The starting design was a 123-residue nanobody, modelled with its CDR2 and CDR3 loops resting against helices of a YCII-related domain-containing protein from Paenibacillus.

Target sequence: MYVVELSYTKPMSDVDVHLDAHRAFLDEHYARGVFLLSGPKEPRTGGIIVVDAQTEEEARSYIEQDPFFVHGVAEYHYIAFRPTKADPSLQARLFQK

Starting nanobody: QVQLVETGGGLVQAGGSLRLSCVASGGDFEVVSMGWFRQAPGKERDFVAGIFWLAGGAYYQDSVKGRFTISRDNAKNTVYLQMNSLKPEDTAVYYCKAVFESRGRRGRPFSVWGRGTLVTVSS

In silico complex, binder last:
Amino acid sequence: MYVVELSYTKPMSDVDVHLDAHRAFLDEHYARGVFLLSGPKEPRTGGIIVVDAQTEEEARSYIEQDPFFVHGVAEYHYIAFRPTKADPSLQARLFQK
Amino acid sequence: QVQLVETGGGLVQAGGSLRLSCVASGGDFEVVSMGWFRQAPGKERDFVAGIFWLAGGAYYQDSVKGRFTISRDNAKNTVYLQMNSLKPEDTAVYYCKAVFESRGRRGRPFSVWGRGTLVTVSS
Repeated sequence: MYVVELSYTKPMSDVDVHLDAHRAFLDEHYARGVFLLSGPKEPRTGGIIVVDAQTEEEARSYIEQDPFFVHGVAEYHYIAFRPTKADPSLQARLFQK
Repeated sequence: QVQLVETGGGLVQAGGSLRLSCVASGGDFEVVSMGWFRQAPGKERDFVAGIFWLAGGAYYQDSVKGRFTISRDNAKNTVYLQMNSLKPEDTAVYYCKAVFESRGRRGRPFSVWGRGTLVTVSS
């Protein structure tokens, strides 16, 4: 499983041009069951996406469809982890495939 | 293997309308997204509109918002571009692009381009 950190590399006016497309990208990958949660960082210097992928190559295959990646307005850092504990309300979603 | 076929191009007067279609066929695949690009003579290929397949989120280049509408028919693996209020600057070859994923092979997307269809808008 991957935590993917986005960091904006362009002014917010350039990033915001692609925001609608970025949200459509997120909604698609939620519908496909490959994204678990996402949101902007505080302060809004980028965002975080939690990706249900087994390898970095798989995570990249989803993430590089992001309009922010395609238009070069963000850079991405990939953090692999194996979830071993979760709140009981999340266990069915995280540990059942 | 997987092919994209565009139809609906032609000659139209300024202010007129056209509807483009693009059909994906061949192979064993799931559609992730489909969209339209255009290339005017002497220019680079530019994004026009895209749509994500399951959620159906559509997005547009600013210059076509309110005039063009992208839609899909999931059962037919077909994307449409309704082009209204056409202007001479919309004259271009319009290319369909799709992103697919092979069935049963999670994390293996690939892209295909169509051959294009010419749209000419006369003043």

All structures, and the effect of every change, were computed rather than measured. Residues are numbered sequentially along each chain, not by an antibody scheme.

In CDR2, F52 lay against target A24, F25 and E28, while W53, L54 and A55 made backbone hydrogen bonds to that same glutamate. In CDR3, R106 formed a salt bridge with target E58, and G107 and P109 met target S61. From CDR1, E30 paired with target R32. Each mutant was made from, and compared with, the best design so far, called the template.

The first mutant combined L54H and G57F in CDR2. L54 had rested on target E28, A31 and R32, while G57 only grazed target A24. This binder was predicted to underperform the template. H54 lost target R32, F57 spread over target D20, A21 and A24, and the pose shifted, breaking the bond from W53 to target E28. The added bulk may have unseated the loop, though either change could have been responsible.

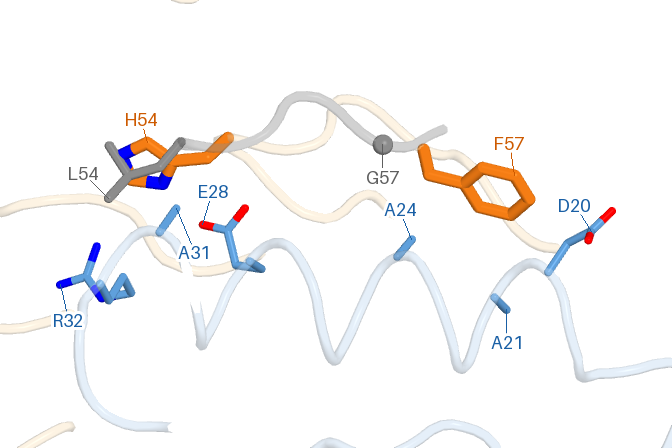
L54H and G57F near target D20, A21, A24, E28, A31 and R32, with old side chains gray, new ones orange and target residues blue. In every panel, a dashed line is a polar contact in that particular model; some don't hold up in repeat predictions, and the text doesn't count them.

G57M alone replaced the glycine beside target A24. The variant was expected to be less able to bind. Methionine reached target D20 and A24, and binder R106 exchanged a hydrogen bond with target Y62 for a salt bridge with target D52. These contacts did not readily explain the decline; perhaps the loop needed glycine's flexibility.

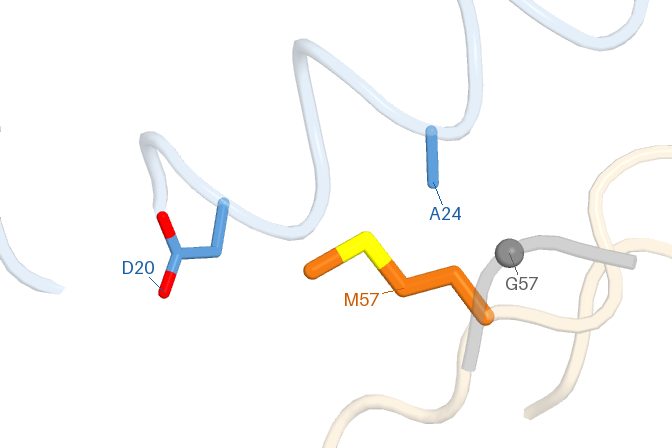
G57M beside target D20 and A24.

L54I altered the leucine on target E28, A31 and R32, and P109Q the CDR3 proline on target S61. In the model, the pair appeared inconsequential for binding. Isoleucine kept the leucine's contacts, suggesting that a similar aliphatic group could serve there, while Q109 moved onto target Y62. Neither change was kept.

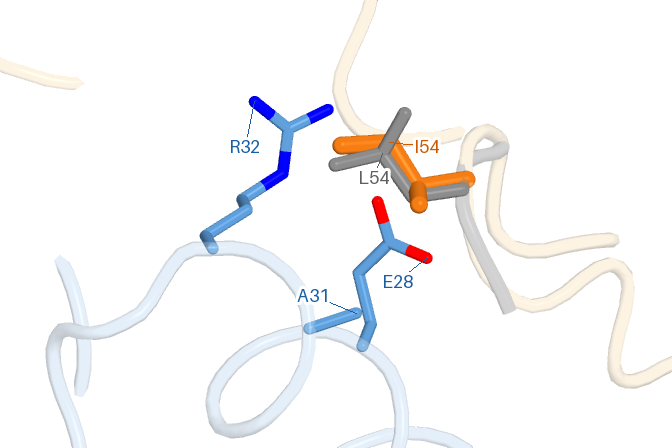
L54I with target E28, A31 and R32.

A55Y enlarged a CDR2 alanine that touched target D27 and made a backbone bond to target E28. It rendered the binder less potent in the prediction. Tyrosine retained both contacts and added target A31, while binder R106 lost its bond to target Y62. The previous mutant had lost that bond without an overall penalty, so the cause remained unclear.

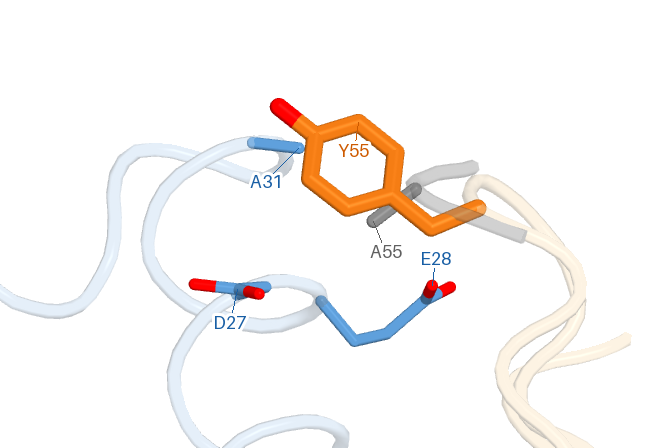
A55Y with target D27, E28 and A31.

F52W and G56H changed the ring on target A24, F25 and E28 and a glycine at the edge of target E28. Checked in silico, this looked like a large downgrade. No reliable pose emerged, so no new contacts could be read. Two larger side chains may have crowded CDR2 where it lay close to the helix.

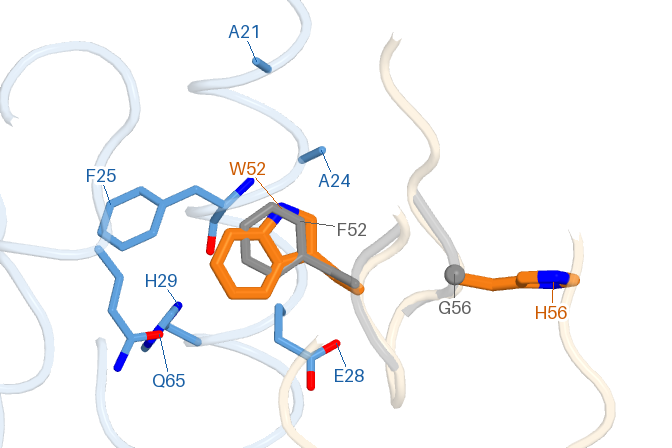
F52W and G56H near target A24, F25, E28 and H29.

F52R and L54D put charges in place of the hydrophobic pair covering target A24, F25, E28, A31 and R32. This binder was predicted to fall far short of the template. It could not be placed on the target with confidence. Burying charged groups strips them of water, a cost that this partly nonpolar patch probably could not repay.

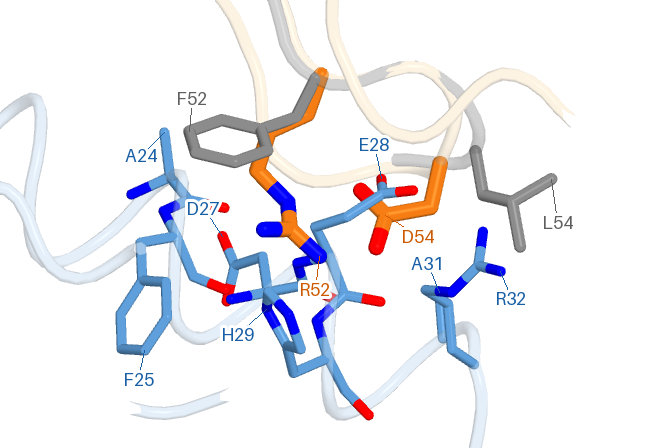
F52R and L54D, laid onto the earlier design's pose, near target A24, F25, E28, A31 and R32.

G57E, beside target A24, came with R106K. The arginine had paired with target E58 and hydrogen-bonded to target Y62 and the backbone of target D52. The mutant was expected to be far less able to bind. Its pose was also uncertain. Lysine keeps the charge but lacks arginine's broad array of hydrogen-bond donors, and E57 on the binder may have been repelled by target D20. The two effects could not be separated.

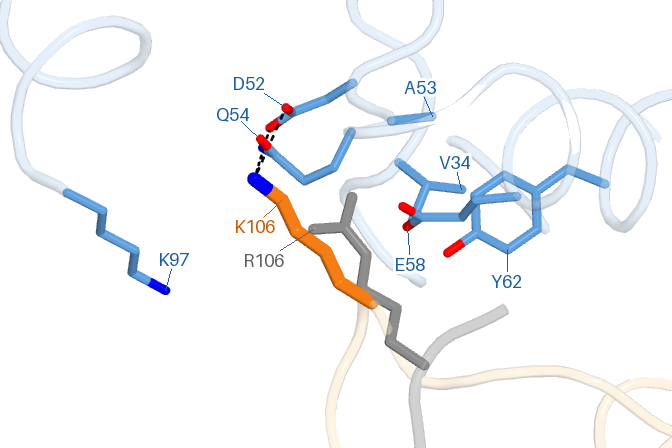
R106K near target D52, E58, Y62 and K97.

S102P and P109L both lay in CDR3, where S102 had no stable partner and P109 touched target S61. Together they appeared beneficial to predicted binding, and this mutant became the template. L109 lay against target Y62 and Q65, while P102 still made no lasting contact. Leucine plausibly suited the aromatic ring, and proline may have stiffened the loop, but neither was tested alone.

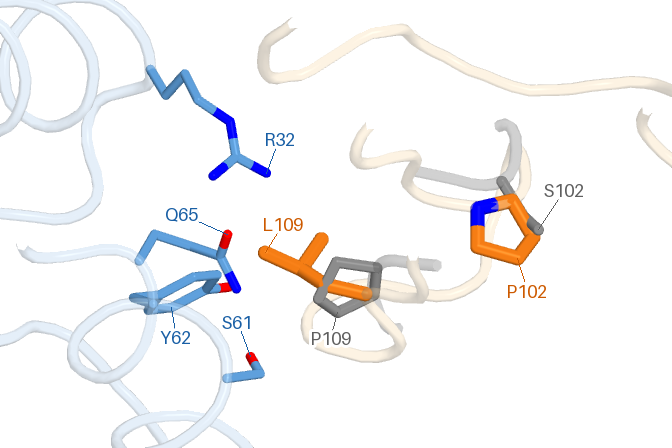
P109L and S102P with target R32, S61, Y62 and Q65.

F52G removed the ring from target A24, F25 and E28, and R108S shortened a CDR3 arginine that brushed target E57. These changes rendered the modelled binder far less potent. G52 scarcely reached target E28, S108 only skimmed target S61, and the pose shifted, with L54 no longer packed against target E28. Loss of the ring seemed the likelier cause, since the arginine had touched so little.

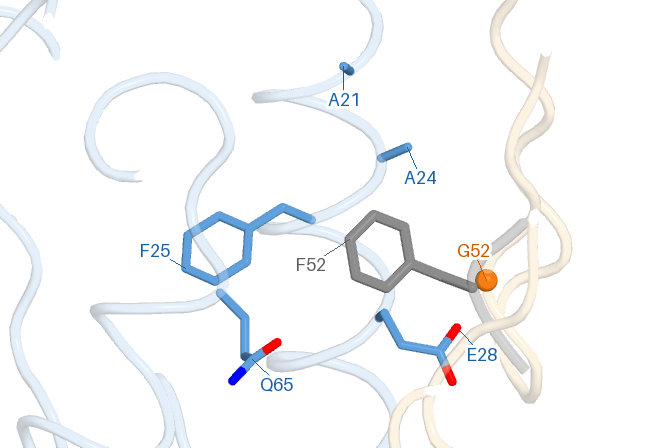
F52G near target A24, F25 and E28.

L109I rearranged the branching of the side chain on target Y62 and Q65. In silico, it looked like a wash, and leucine stayed. Isoleucine contacted target S61 and Y62, suggesting that either hydrophobic shape could cover the tyrosine.

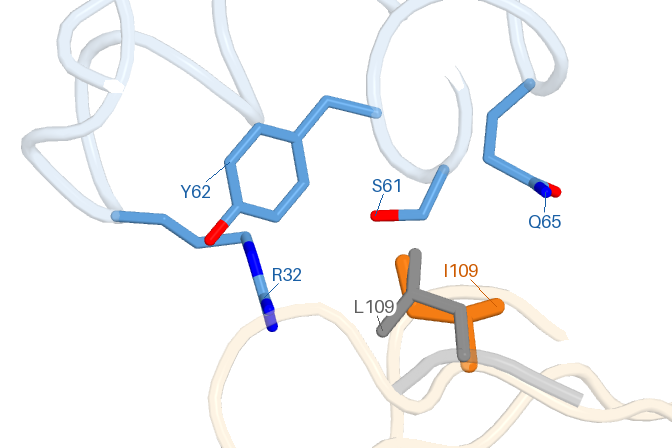
L109I with target S61, Y62 and Q65.

R106Q and G107Q replaced the arginine engaging target D52, E58 and Y62 and the glycine whose backbone bonded to target S61. This binder was predicted to underperform the template. Q106 held no stable contact, Q107 only grazed target E58 and Y62, and L109 left target Q65. A shorter, neutral residue at 106 probably served this acidic patch poorly, though G107Q may have contributed.

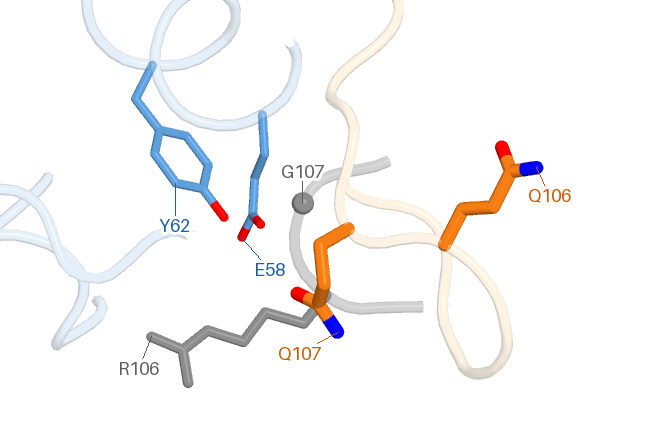
R106Q and G107Q near target E58 and Y62, with the old binder laid onto the new pose.

E101P and L109D changed a CDR3 glutamate salt-bridged to target R32 and the leucine on target Y62 and Q65. The variant was expected to be far less able to bind. P101 lost the bridge, and D109 made only a hydrogen bond to target Q65. The bonds from R106 to target Y62 and from G107 to target S61 also vanished. Lost hydrophobic cover, a loop strained by proline, or both could have accounted for this.

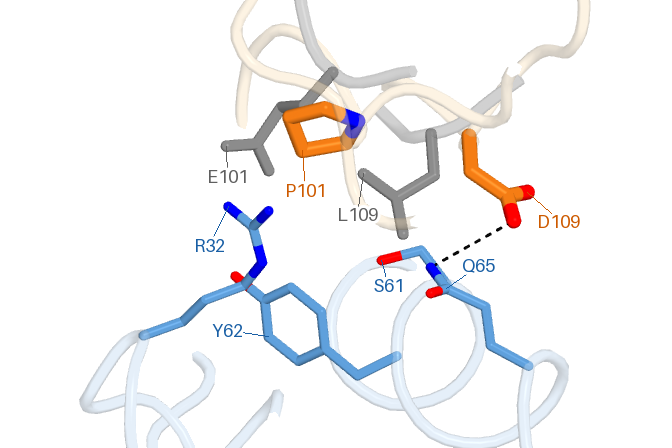
L109D and E101P with target R32, S61, Y62 and Q65.

F52I and L109E altered the ring on target A24, F25 and E28 together with the leucine on target Y62 and Q65. The pair appeared strongly detrimental to computed binding. I52 no longer reached target F25. E109 touched target Y62 and hydrogen-bonded to target H29, but R106 lost its packing on target E58 and its bond to target Y62. New polar contact apparently could not offset losing the ring, adding an acid at 109, or both.

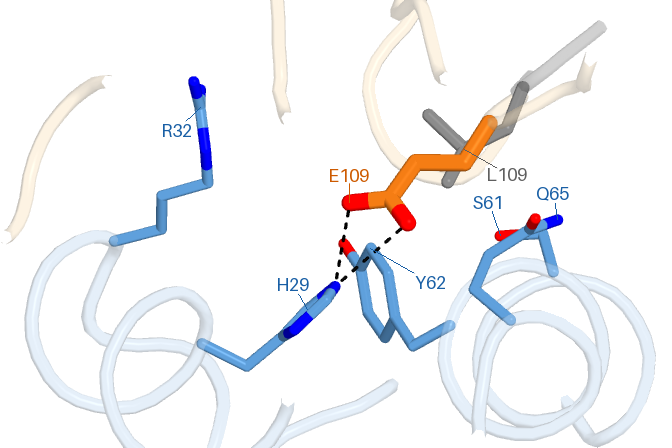
L109E with target H29, S61, Y62 and Q65.

R106F changed only the arginine that held target D52, E58 and Y62. It rendered the binder less potent in the model. Phenylalanine merely brushed target E58 and Y62, with no salt bridge or hydrogen bonds. As a single change, it suggested that bulk could not substitute for arginine's polar chemistry.

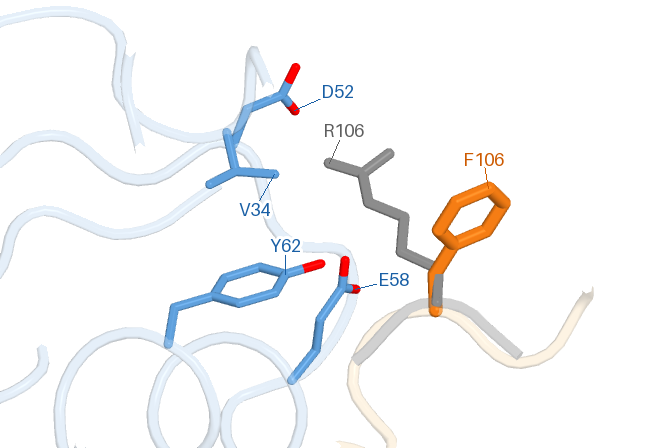
R106F near target D52, E58 and Y62.

R108P replaced the arginine that lightly touched target E57. Checked in silico, it looked like an upgrade, and it joined the template. Proline settled against target E57, and the backbone bond to target S61 passed from G107 to L109, which gave up target Q65. Because proline restricts the backbone, it may have held CDR3 in a shape that fitted the helix.

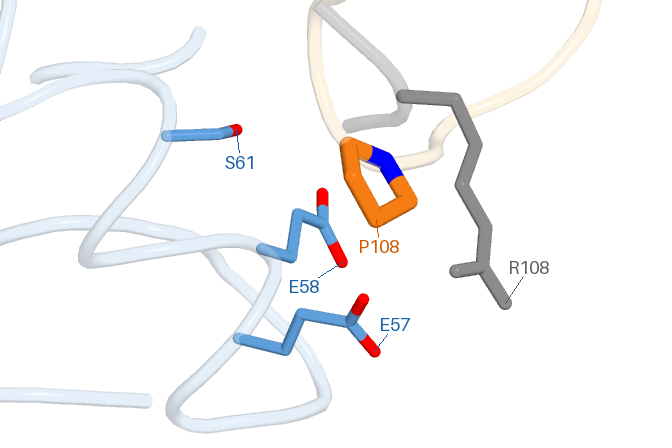
R108P with target E57, E58 and S61.

A55T and E101T changed the alanine at target D27 and E28 and the glutamate paired with target R32. This binder was predicted to outperform the template, and both changes were carried forward. T55 kept alanine's contacts and added packing and a hydrogen bond to target E28, while T101 hardly reached target R32. A small hydroxyl-bearing side chain plausibly suited that glutamate, but removing a negative charge near an acidic surface may also have helped.

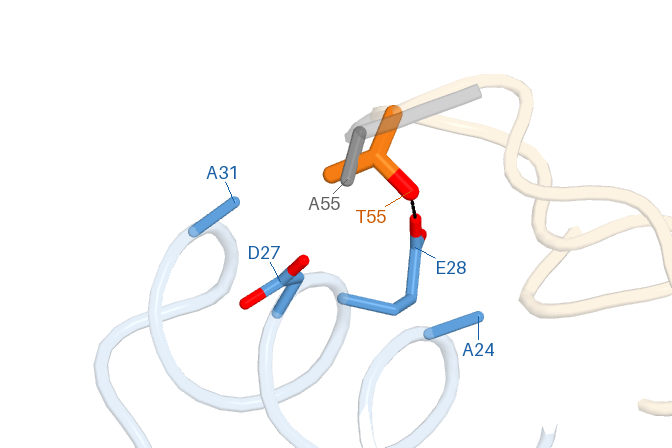
A55T with target A24, D27, E28 and A31.

E30D shortened the CDR1 glutamate, which by then had no persistent contact with the target. The variant was expected to be about as able to bind, and the template stood. Aspartate found no partner either, which probably explained the indifference.

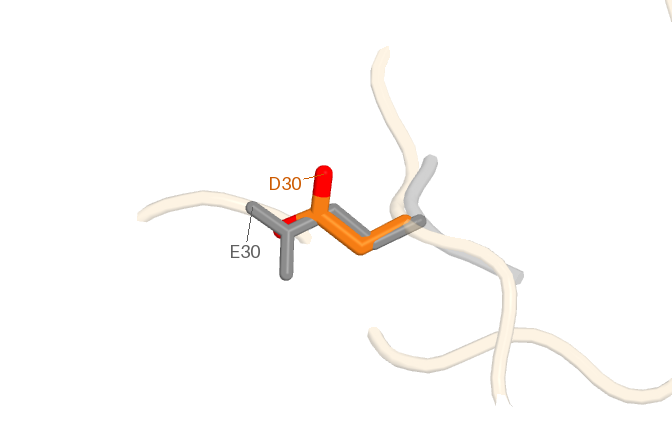
E30D, with no target residue close enough to be drawn.

The best design overall carried A55T, E101T, S102P, R108P and P109L. It was predicted to bind far better than the starting nanobody, with a confidently modelled interface.

Final nanobody: QVQLVETGGGLVQAGGSLRLSCVASGGDFEVVSMGWFRQAPGKERDFVAGIFWLTGGAYYQDSVKGRFTISRDNAKNTVYLQMNSLKPEDTAVYYCKAVFTPRGRRGPLFSVWGRGTLVTVSS

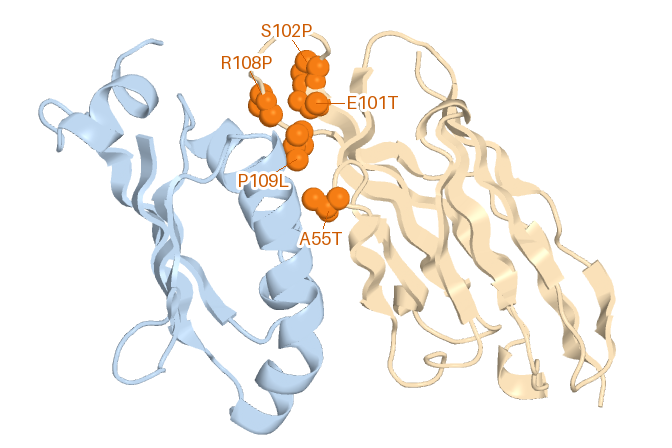
The whole final complex, with the target pale blue, the binder pale orange and the side chains that differ from the start as orange spheres.

Taken together, the predictions favored a binder that gripped two patches. In CDR2, they favored phenylalanine at 52 against target A24, F25 and E28, leucine or isoleucine at 54, and a small residue at 55, where threonine added to the hydrogen bonds around target E28. In CDR3, they favored arginine at 106 for target D52 and E58, proline at 108 against target E57 and E58, and leucine or isoleucine at 109 over target S61 and Y62. Binder V32, F47, Y59 and V99 supplied further packing, though none was varied.

The predictions disfavored every mutant that replaced F52 or R106, enlarged G56 or G57, or put tyrosine at 55 or an acid at 109, although many of these changes were seen only in pairs. Salt bridges to target R32 appeared dispensable, and extra contacts from bulky CDR2 side chains brought no predicted gain.